The starting design was a nanobody modelled against UDP-glucose 4-epimerase, or possibly just one domain of it. It sat mainly on the target's loops, using its framework as well as all three CDRs.

Target sequence: MKRLSSTPKALEVVTMLEDKFGRLMFYQAGGCCEGTQPQCFEEGGFYLRTGDVCIGQIKDFKFWIDKDLFEYWKFSHFELDVVDGFGPGGFSLETPYGKTFKVNYTLFSPDELDQLEPISRFGED

Starting nanobody: QLQLVESGGGLVQAGGSMRLSCAASRNIENYQMGWHRQAPGKQRELVAKISDVEPMYADSVKGRFTISRDNTKNTVYLQMNSLKVEDTAVYYCAARSFFELEPYWGQGTQVTVSS

In silico complex, binder last:
């Protein structure tokens, strides 16, 4: 059972960003509020901390979650999605193209929880 | 606690050139630096970013704008050539540490391109 998926629209944007910038990474920081969103950088564009969690990949690009955020969200499936328009701003690679990545969350069922693939943690291999 | 101060904005005729400067209050070597702009009635957009790889530009400014930095002066520049009326905006300098997600912002400098 995978922890991460993407919508076709999000995958199209990821492909466009790959064509422009090469290898990518995704990072979801901690947050409890509506509008918390993943950010997309060039690979190495955000320095991971020991214990940050990789929950899967989009087109071979790792999706990282803040170590403290994962303790809150480990029971939820993440679906990478994208909307038109601008988010809060910043350096996420999709923003100059009028796009904003987001995550749709869905709780795993008890049976799905028993079938989850293991995670890996940065700096703990 | 990084402070950023933009300068060099003003009025320029279409087809002209202008250079913006962003002075930082401390060493910027370990920061991603960028320029954003906000036109009237529009959302702020990233225009150019200088990272540890090649500079990045929005499609609307590619080939006309050049971002550069001088770490010895803690200063980032935006050279704007072949200016168009649609380049009229408040231009903001931004800085992001590789360890942080939220940028520091300057106060902005107005650029007005007249026809």
């Amino acid at each position: 059972m995978k922890r991460l998926s993407s919508t076709p629209k999000a995958l199209e944007v990821v492909t466009m960003l790959e064509d422009k910038f090469g290898r990518l990474m995704f990072y979801q920081a901690g947050g409890c509020c509506e509008g918390t969103q993943p950010q997309c950088f060039e690979e190495g564009g955000f320095y991971l901390r020991t214990g940050d969690v990789c929950i899967g990949q989009i087109k071979d690009f790792k999706f990282w979650i803040d170590k403290d955020l994962f303790e809150y969200w480990k029971f939820s499936h993440f679906e990478l999605d994208v909307v038109d328009g601008f988010g809060p701003g910043g350096f996420s690679l999709e923003t100059p193209y009028g796009k904003t990545f987001k995550v749709n969350y869905t709780l795993f069922s008890p049976d799905e929880l028993d079938q989850l693939e293991p995670i890996s943690r940065f700096g703990e291999d | 606690q990084l402070q950023l101060v933009e300068s060099g904005g003003g009025l320029v005729q279409a087809g002209g050139s202008m250079r913006l400067s962003c002075a930082a209050s401390r060493n910027i070597e370990n920061y991603q630096m960028g320029w954003h702009r906000q036109a009237p009635g529009k959302q702020r957009e990233l225009v150019a970013k200088i990272s540890d790889v090649e500079p990045m530009y929005a499609d609307s400014v590619k080939g006309r704008f050049t971002i550069s930095r001088d770490n010895t002066k803690n200063t980032v520049y935006l050279q704007m050539n072949s200016l168009k009326v649609e380049d009229t905006a408040v231009y903001y300098c931004a800085a992001r540490s590789f360890f942080e997600l939220e940028p520091y912002w300057g106060q902005g400098t107005q650029v007005t391109v007249s026809s």

Numbering runs sequentially along each chain. The binder's Gln32, Lys49, Ala94, Arg96 and Pro103 gathered around target Phe91, while the middle of CDR3 lay against target Tyr47 and a patch including Tyr27, Phe41 and Phe46. Binder Lys49 and Asp59 formed salt bridges with target Glu42 and Lys20, respectively. All structures and outcomes here were computed, and none was measured.

The first step was Val53→Leu/Phe99→Tyr. In CDR2, Val53 had grazed target Glu42, and in CDR3, Phe99 had rested on target Tyr47. Afterwards the binder was predicted to bind more tightly, and it became the template, the best design so far and the base for further mutations. Both new residues kept the same partners, so the contacts did not explain the gain.

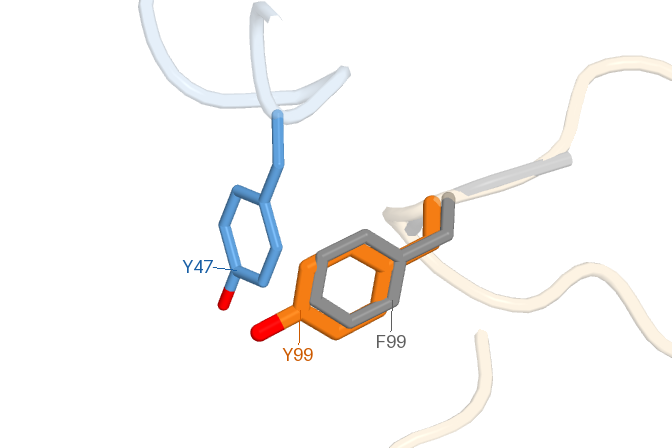
Phe99→Tyr beside target Tyr47, with the old side chain gray, the new one orange and the target blue. These views use one predicted model apiece and draw its polar contacts as dashes; the discussion ignores those that don't recur across predictions.

Gly34→Lys/Pro103→Met changed a CDR1 glycine that brushed target Phe91 and a CDR3 proline that lay against it. Predicted affinity fell sharply, and the template stayed. The variant could not be placed reliably, perhaps because long side chains crowded the space around that ring.

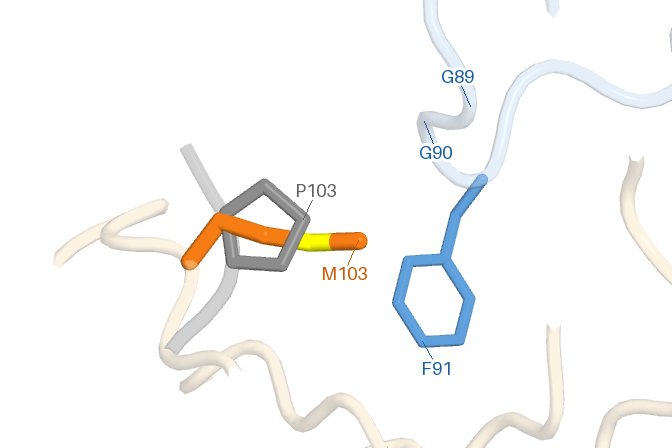
Pro103→Met, overlaid on the template's pose near target Gly89, Gly90 and Phe91.

In Leu53→Arg/Arg96→Phe, the leucine had only skimmed target Glu42, whereas Arg96 had touched target Phe41 and Phe91 and hydrogen-bonded to the Gly45 backbone. The complex was expected to form much less readily, and the pair was dropped. No dependable pose emerged. A phenylalanine side chain cannot donate that hydrogen bond, though the new charge at 53 may also have mattered.

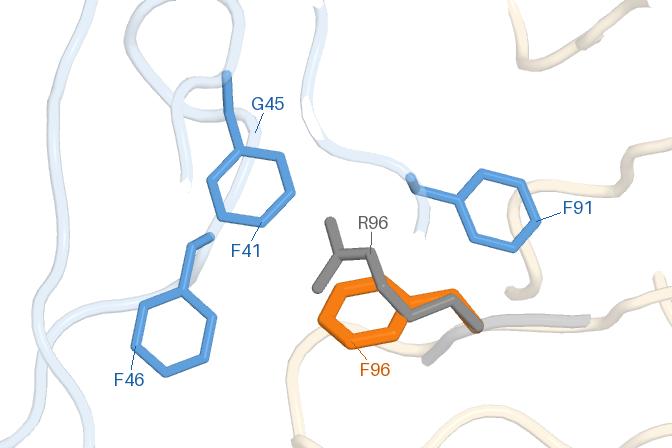
Arg96→Phe, overlaid on the template's pose among target Phe41, Gly45, Phe46 and Phe91.

Glu102→Ala removed a CDR3 carboxylate that had no lasting contact with the target. After this mutation, modelled binding was far looser, so Glu102 stayed. The pose became uncertain, and direct contacts offered no explanation. The glutamate may help shape the loop or balance its charge.

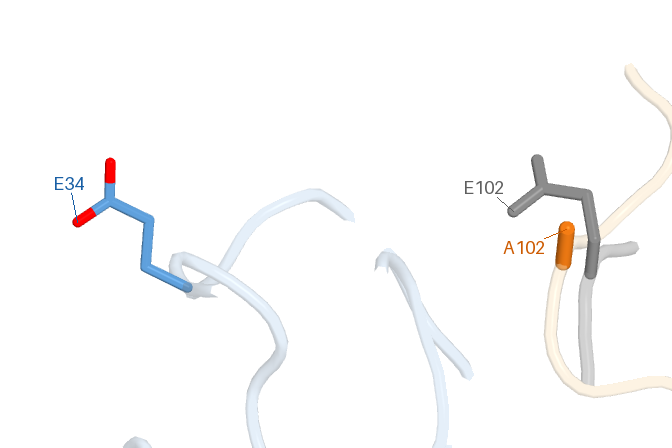
Glu102→Ala, shown with target Glu34.

Next came Glu54→Gly/Phe98→Met. Glu54 in CDR2 had no regular partner, while Phe98 had leaned on target Gly45 and Tyr47, sharing a backbone hydrogen bond with the latter. Predicted affinity went up, and this became the template. Met98 preserved those contacts, Gly54 stayed free, and binder Asn30 now met target Tyr47. A flexible methionine may have let its neighbors settle around the tyrosine, but the glycine could equally have helped.

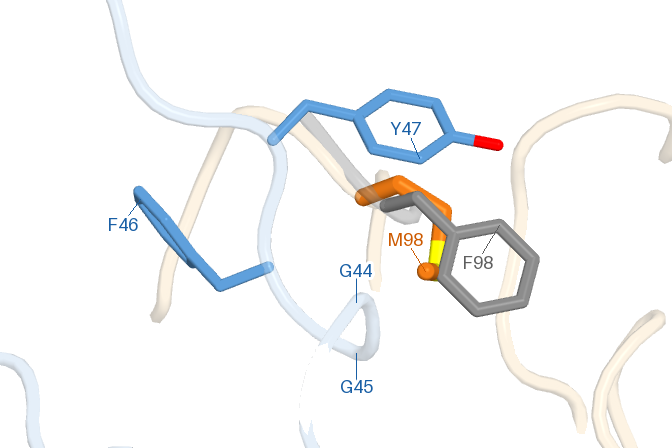
Phe98→Met beside target Gly44, Gly45, Phe46 and Tyr47.

Pro55→Ile altered another CDR2 residue without a stable target contact. The complex was predicted to form more readily, and Ile55 joined the template. It found no steady partner either, and binder Met56 lost its contact with target Leu93. Any benefit was presumably indirect, perhaps from releasing proline's restraint on the backbone.

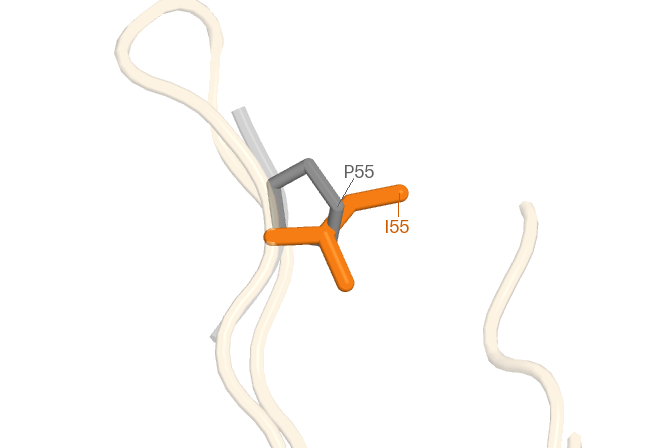
Pro55→Ile, with no target residue near enough to draw.

Gly34→Gln/Tyr99→Ile replaced the glycine at the edge of target Phe91 and the ring lying on target Tyr47. Afterwards the binder was expected to hold far more loosely, and neither mutation was kept. It adopted a different pose, with Gln34 against target Leu107 and Ile99 lacking a steady contact. The original arrangement may have had no room for glutamine, or may have needed a ring at 99.

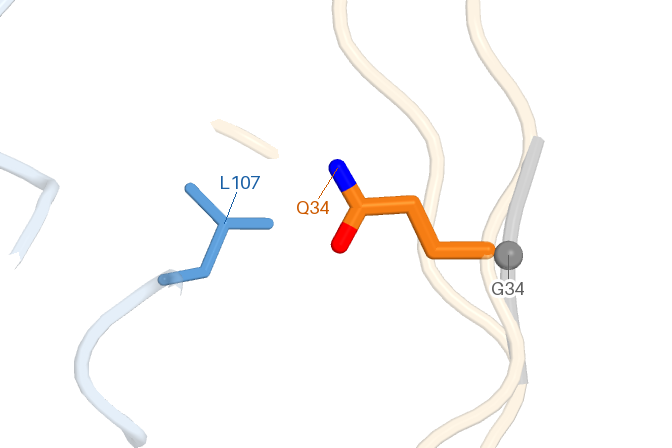
Gly34→Gln near target Leu107, with the earlier binder overlaid on the new pose.

Met56→Val/Met98→Leu exchanged two methionines, the first touching target Phe21 and Pro96, the second target Gly45 and Tyr47. Computed affinity was essentially flat, and the template stood. Leu98 kept the packing and backbone bond, suggesting some latitude among hydrophobic residues there, while Val56 reached only Phe21. Among other shifts, binder Asp59 traded its salt bridge for contact with target Tyr97, so gains and losses may have cancelled.

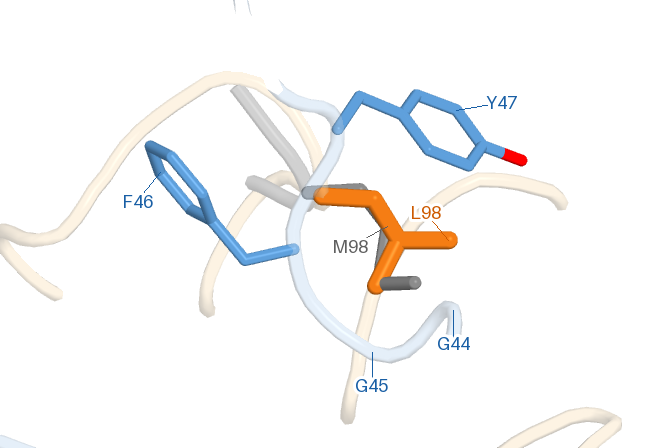
Met98→Leu alongside the target segment from Gly44 to Tyr47.

Pro103→Asp changed only the proline resting on target Phe91. With it, the complex was predicted to form far less readily, so the proline remained. Asp103 scarcely reached target Gly90 and Phe91, and binder Arg96 switched its hydrogen bond from target Gly45 to Gln39. Proline probably supplied both a fixed backbone and a compact nonpolar surface, which suits an aromatic ring better than a carboxylate does.

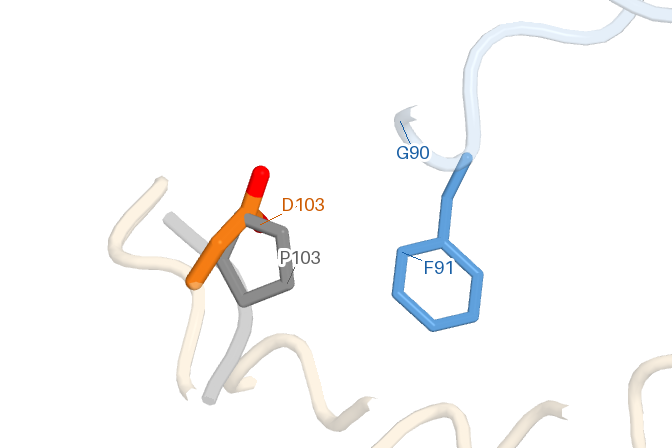
Pro103→Asp next to target Gly90 and Phe91.

Gly34→Arg/Met98→Asp put charges at the glycine bordering target Phe91 and the methionine covering target Gly45 and Tyr47. Modelled binding became much weaker, and the pair was set aside. Arg34 lay against Phe91 and bonded to its backbone, while Asp98 added a hydrogen bond to Tyr47 but left Gly45. Binder Lys49 also came off Phe91, and Gln43 lost its bond to the target Phe86 backbone. The new bonds may not have repaid the cost of partly burying charges.

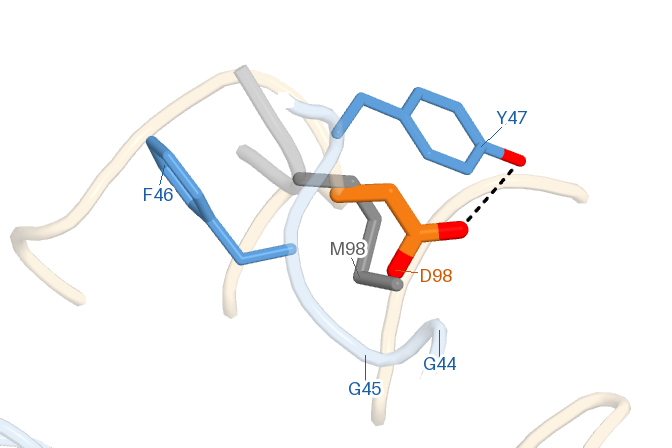
Met98→Asp with target Gly44, Gly45, Phe46 and Tyr47.

Leu53→Tyr/Tyr99→Trp enlarged the leucine, by now against target Gly44, and the tyrosine on target Tyr47. Predicted affinity dropped steeply, leaving the template unchanged. Tyr53 spread over target Glu42, Gly44 and Gly45 and bonded to the Gly44 backbone, and Trp99 stayed on Tyr47. However, the binder lost the Gln43 hydrogen bond, the Asp59 salt bridge and Leu101's contact with target Gln39. Extra bulk may have tilted it.

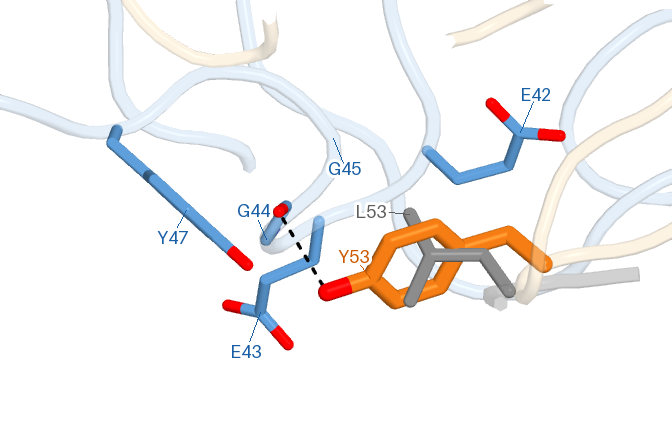
Leu53→Tyr near target Glu42, Gly44, Gly45 and Tyr47.

Leu53→Ile/Pro103→Lys involved the residues touching target Gly44 and Phe91, respectively. This complex was expected to assemble much less readily, and the variant was discarded. It had no reliable pose. Given the result with aspartate alone, losing the proline was the likelier cause.

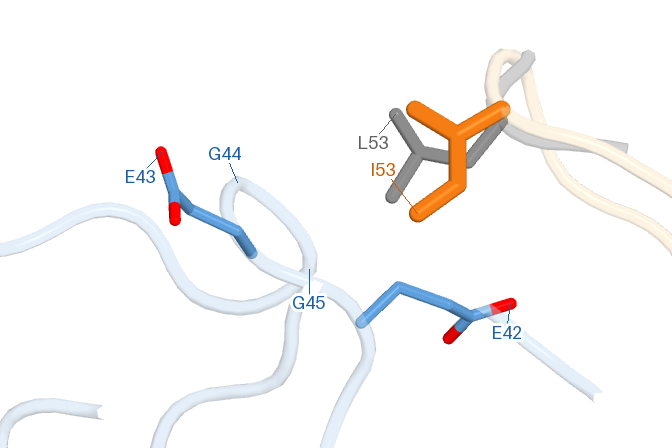
Leu53→Ile, overlaid on the template's pose beside target Glu42 through Gly45.

Ala95→Phe/Glu100→Met changed two CDR3 residues that lightly touched target Phe91 and Phe46, respectively. Afterwards the predicted grip was far looser, and the template was retained. Phe95 made no consistent contact, and Met100 still only grazed Phe46. The binder's Gln43 hydrogen bond, Asp59 salt bridge and Leu101 contact with target Gln39 disappeared again, suggesting a shift that the added hydrophobic surface did not offset.

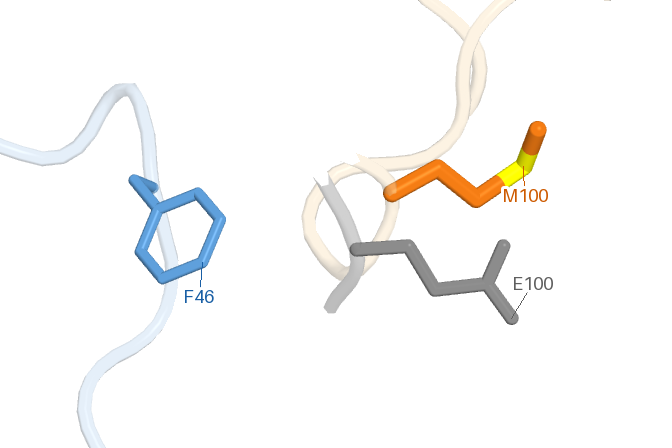
Glu100→Met beside target Phe46.

In Ala94→Asn/Met98→Tyr, the alanine had sat against target Phe91 and the methionine against target Gly45 and Tyr47. Computed affinity was down heavily, and neither mutation went forward. No convincing pose was found. Since position 98 had accommodated a ring before, a larger, polar residue beside Phe91 was a plausible culprit, though it was not tested alone.

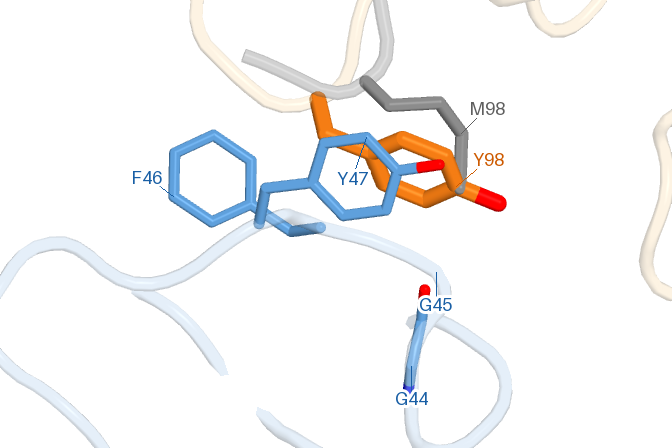
Met98→Tyr, overlaid on the template's pose along target Gly44 through Tyr47.

Ala58→Ile/Leu101→Trp replaced a CDR2 alanine skimming target Pro96 and a CDR3 leucine nestled among target Tyr27, Ala29, Gln39, Phe41 and Phe46. The complex was predicted to form far less readily, so the template held. Ile58 settled on Pro96, but Trp101 touched target Ala29, Gly30 and Gln39, leaving the aromatic residues, and the binder's Asp59 salt bridge broke. The indole was probably too large for the leucine's niche.

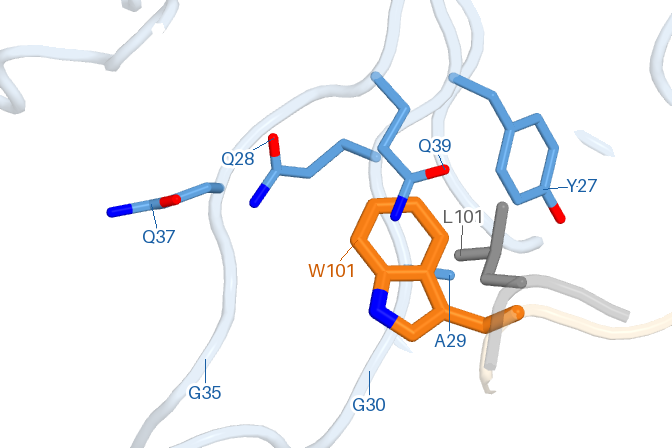
Leu101→Trp among target residues including Tyr27, Ala29, Gly30 and Gln39.

Gln32→Phe/Glu100→Asp changed the CDR1 glutamine on target Phe91 and shortened the acid brushing target Phe46. After these mutations, binding was expected to be much weaker, and they were not kept. Phe32 touched target Gly45 and Phe91, Asp100 grazed target Phe46 and Arg49, and binder Pro103 lost Phe91. The new ring may have disturbed the proline's packing.

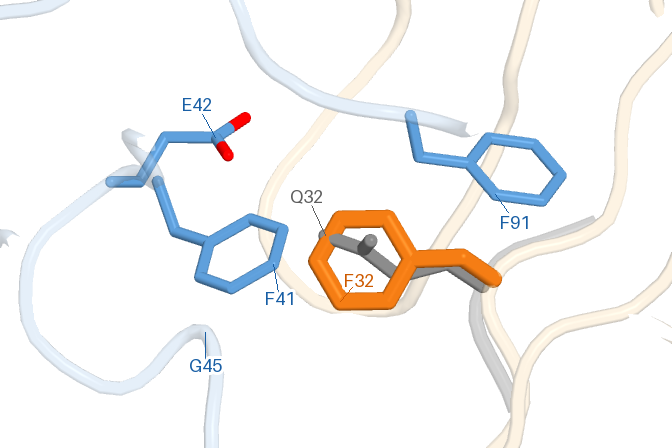
Gln32→Phe with target Phe41, Glu42, Gly45 and Phe91.

The highest-ranked variant in the series carried Val53→Leu/Glu54→Gly/Pro55→Ile/Phe98→Met/Phe99→Tyr. It was predicted to bind far better than the start, with moderate confidence in the modelled interface.

Final nanobody: QLQLVESGGGLVQAGGSMRLSCAASRNIENYQMGWHRQAPGKQRELVAKISDLGIMYADSVKGRFTISRDNTKNTVYLQMNSLKVEDTAVYYCAARSMYELEPYWGQGTQVTVSS

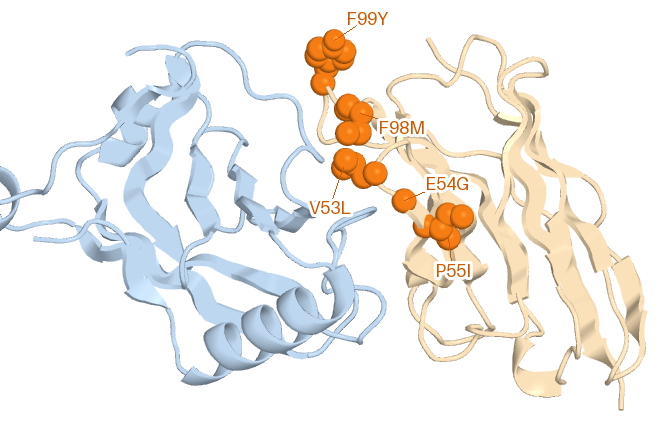
The whole final complex, with the target pale blue, the binder pale orange and side chains differing from the start as orange spheres.

The predictions favored a binder that enclosed target Phe91 with Gln32, Lys49, Arg96, a small Ala94 and a compact Pro103, leaving glycine at 34. They also favored leucine at 101 for the aromatic patch and, against target Tyr47, methionine or leucine at 98 with its backbone bond, and tyrosine at 99. In CDR2 they preferred Leu53, Gly54 and Ile55, despite little direct contact. Hydrogen bonds from binder His36 and Gln43 and salt bridges from Lys49 and Asp59 completed the interface.

The clearest things to avoid were alanine in place of Glu102 and aspartate in place of Pro103, each tested alone. Paired mutations argued, less directly, against added bulk or charge around target Phe91 and oversized rings at binder positions 53, 99 and 101. New local contacts generally brought no predicted benefit when established ones were lost elsewhere.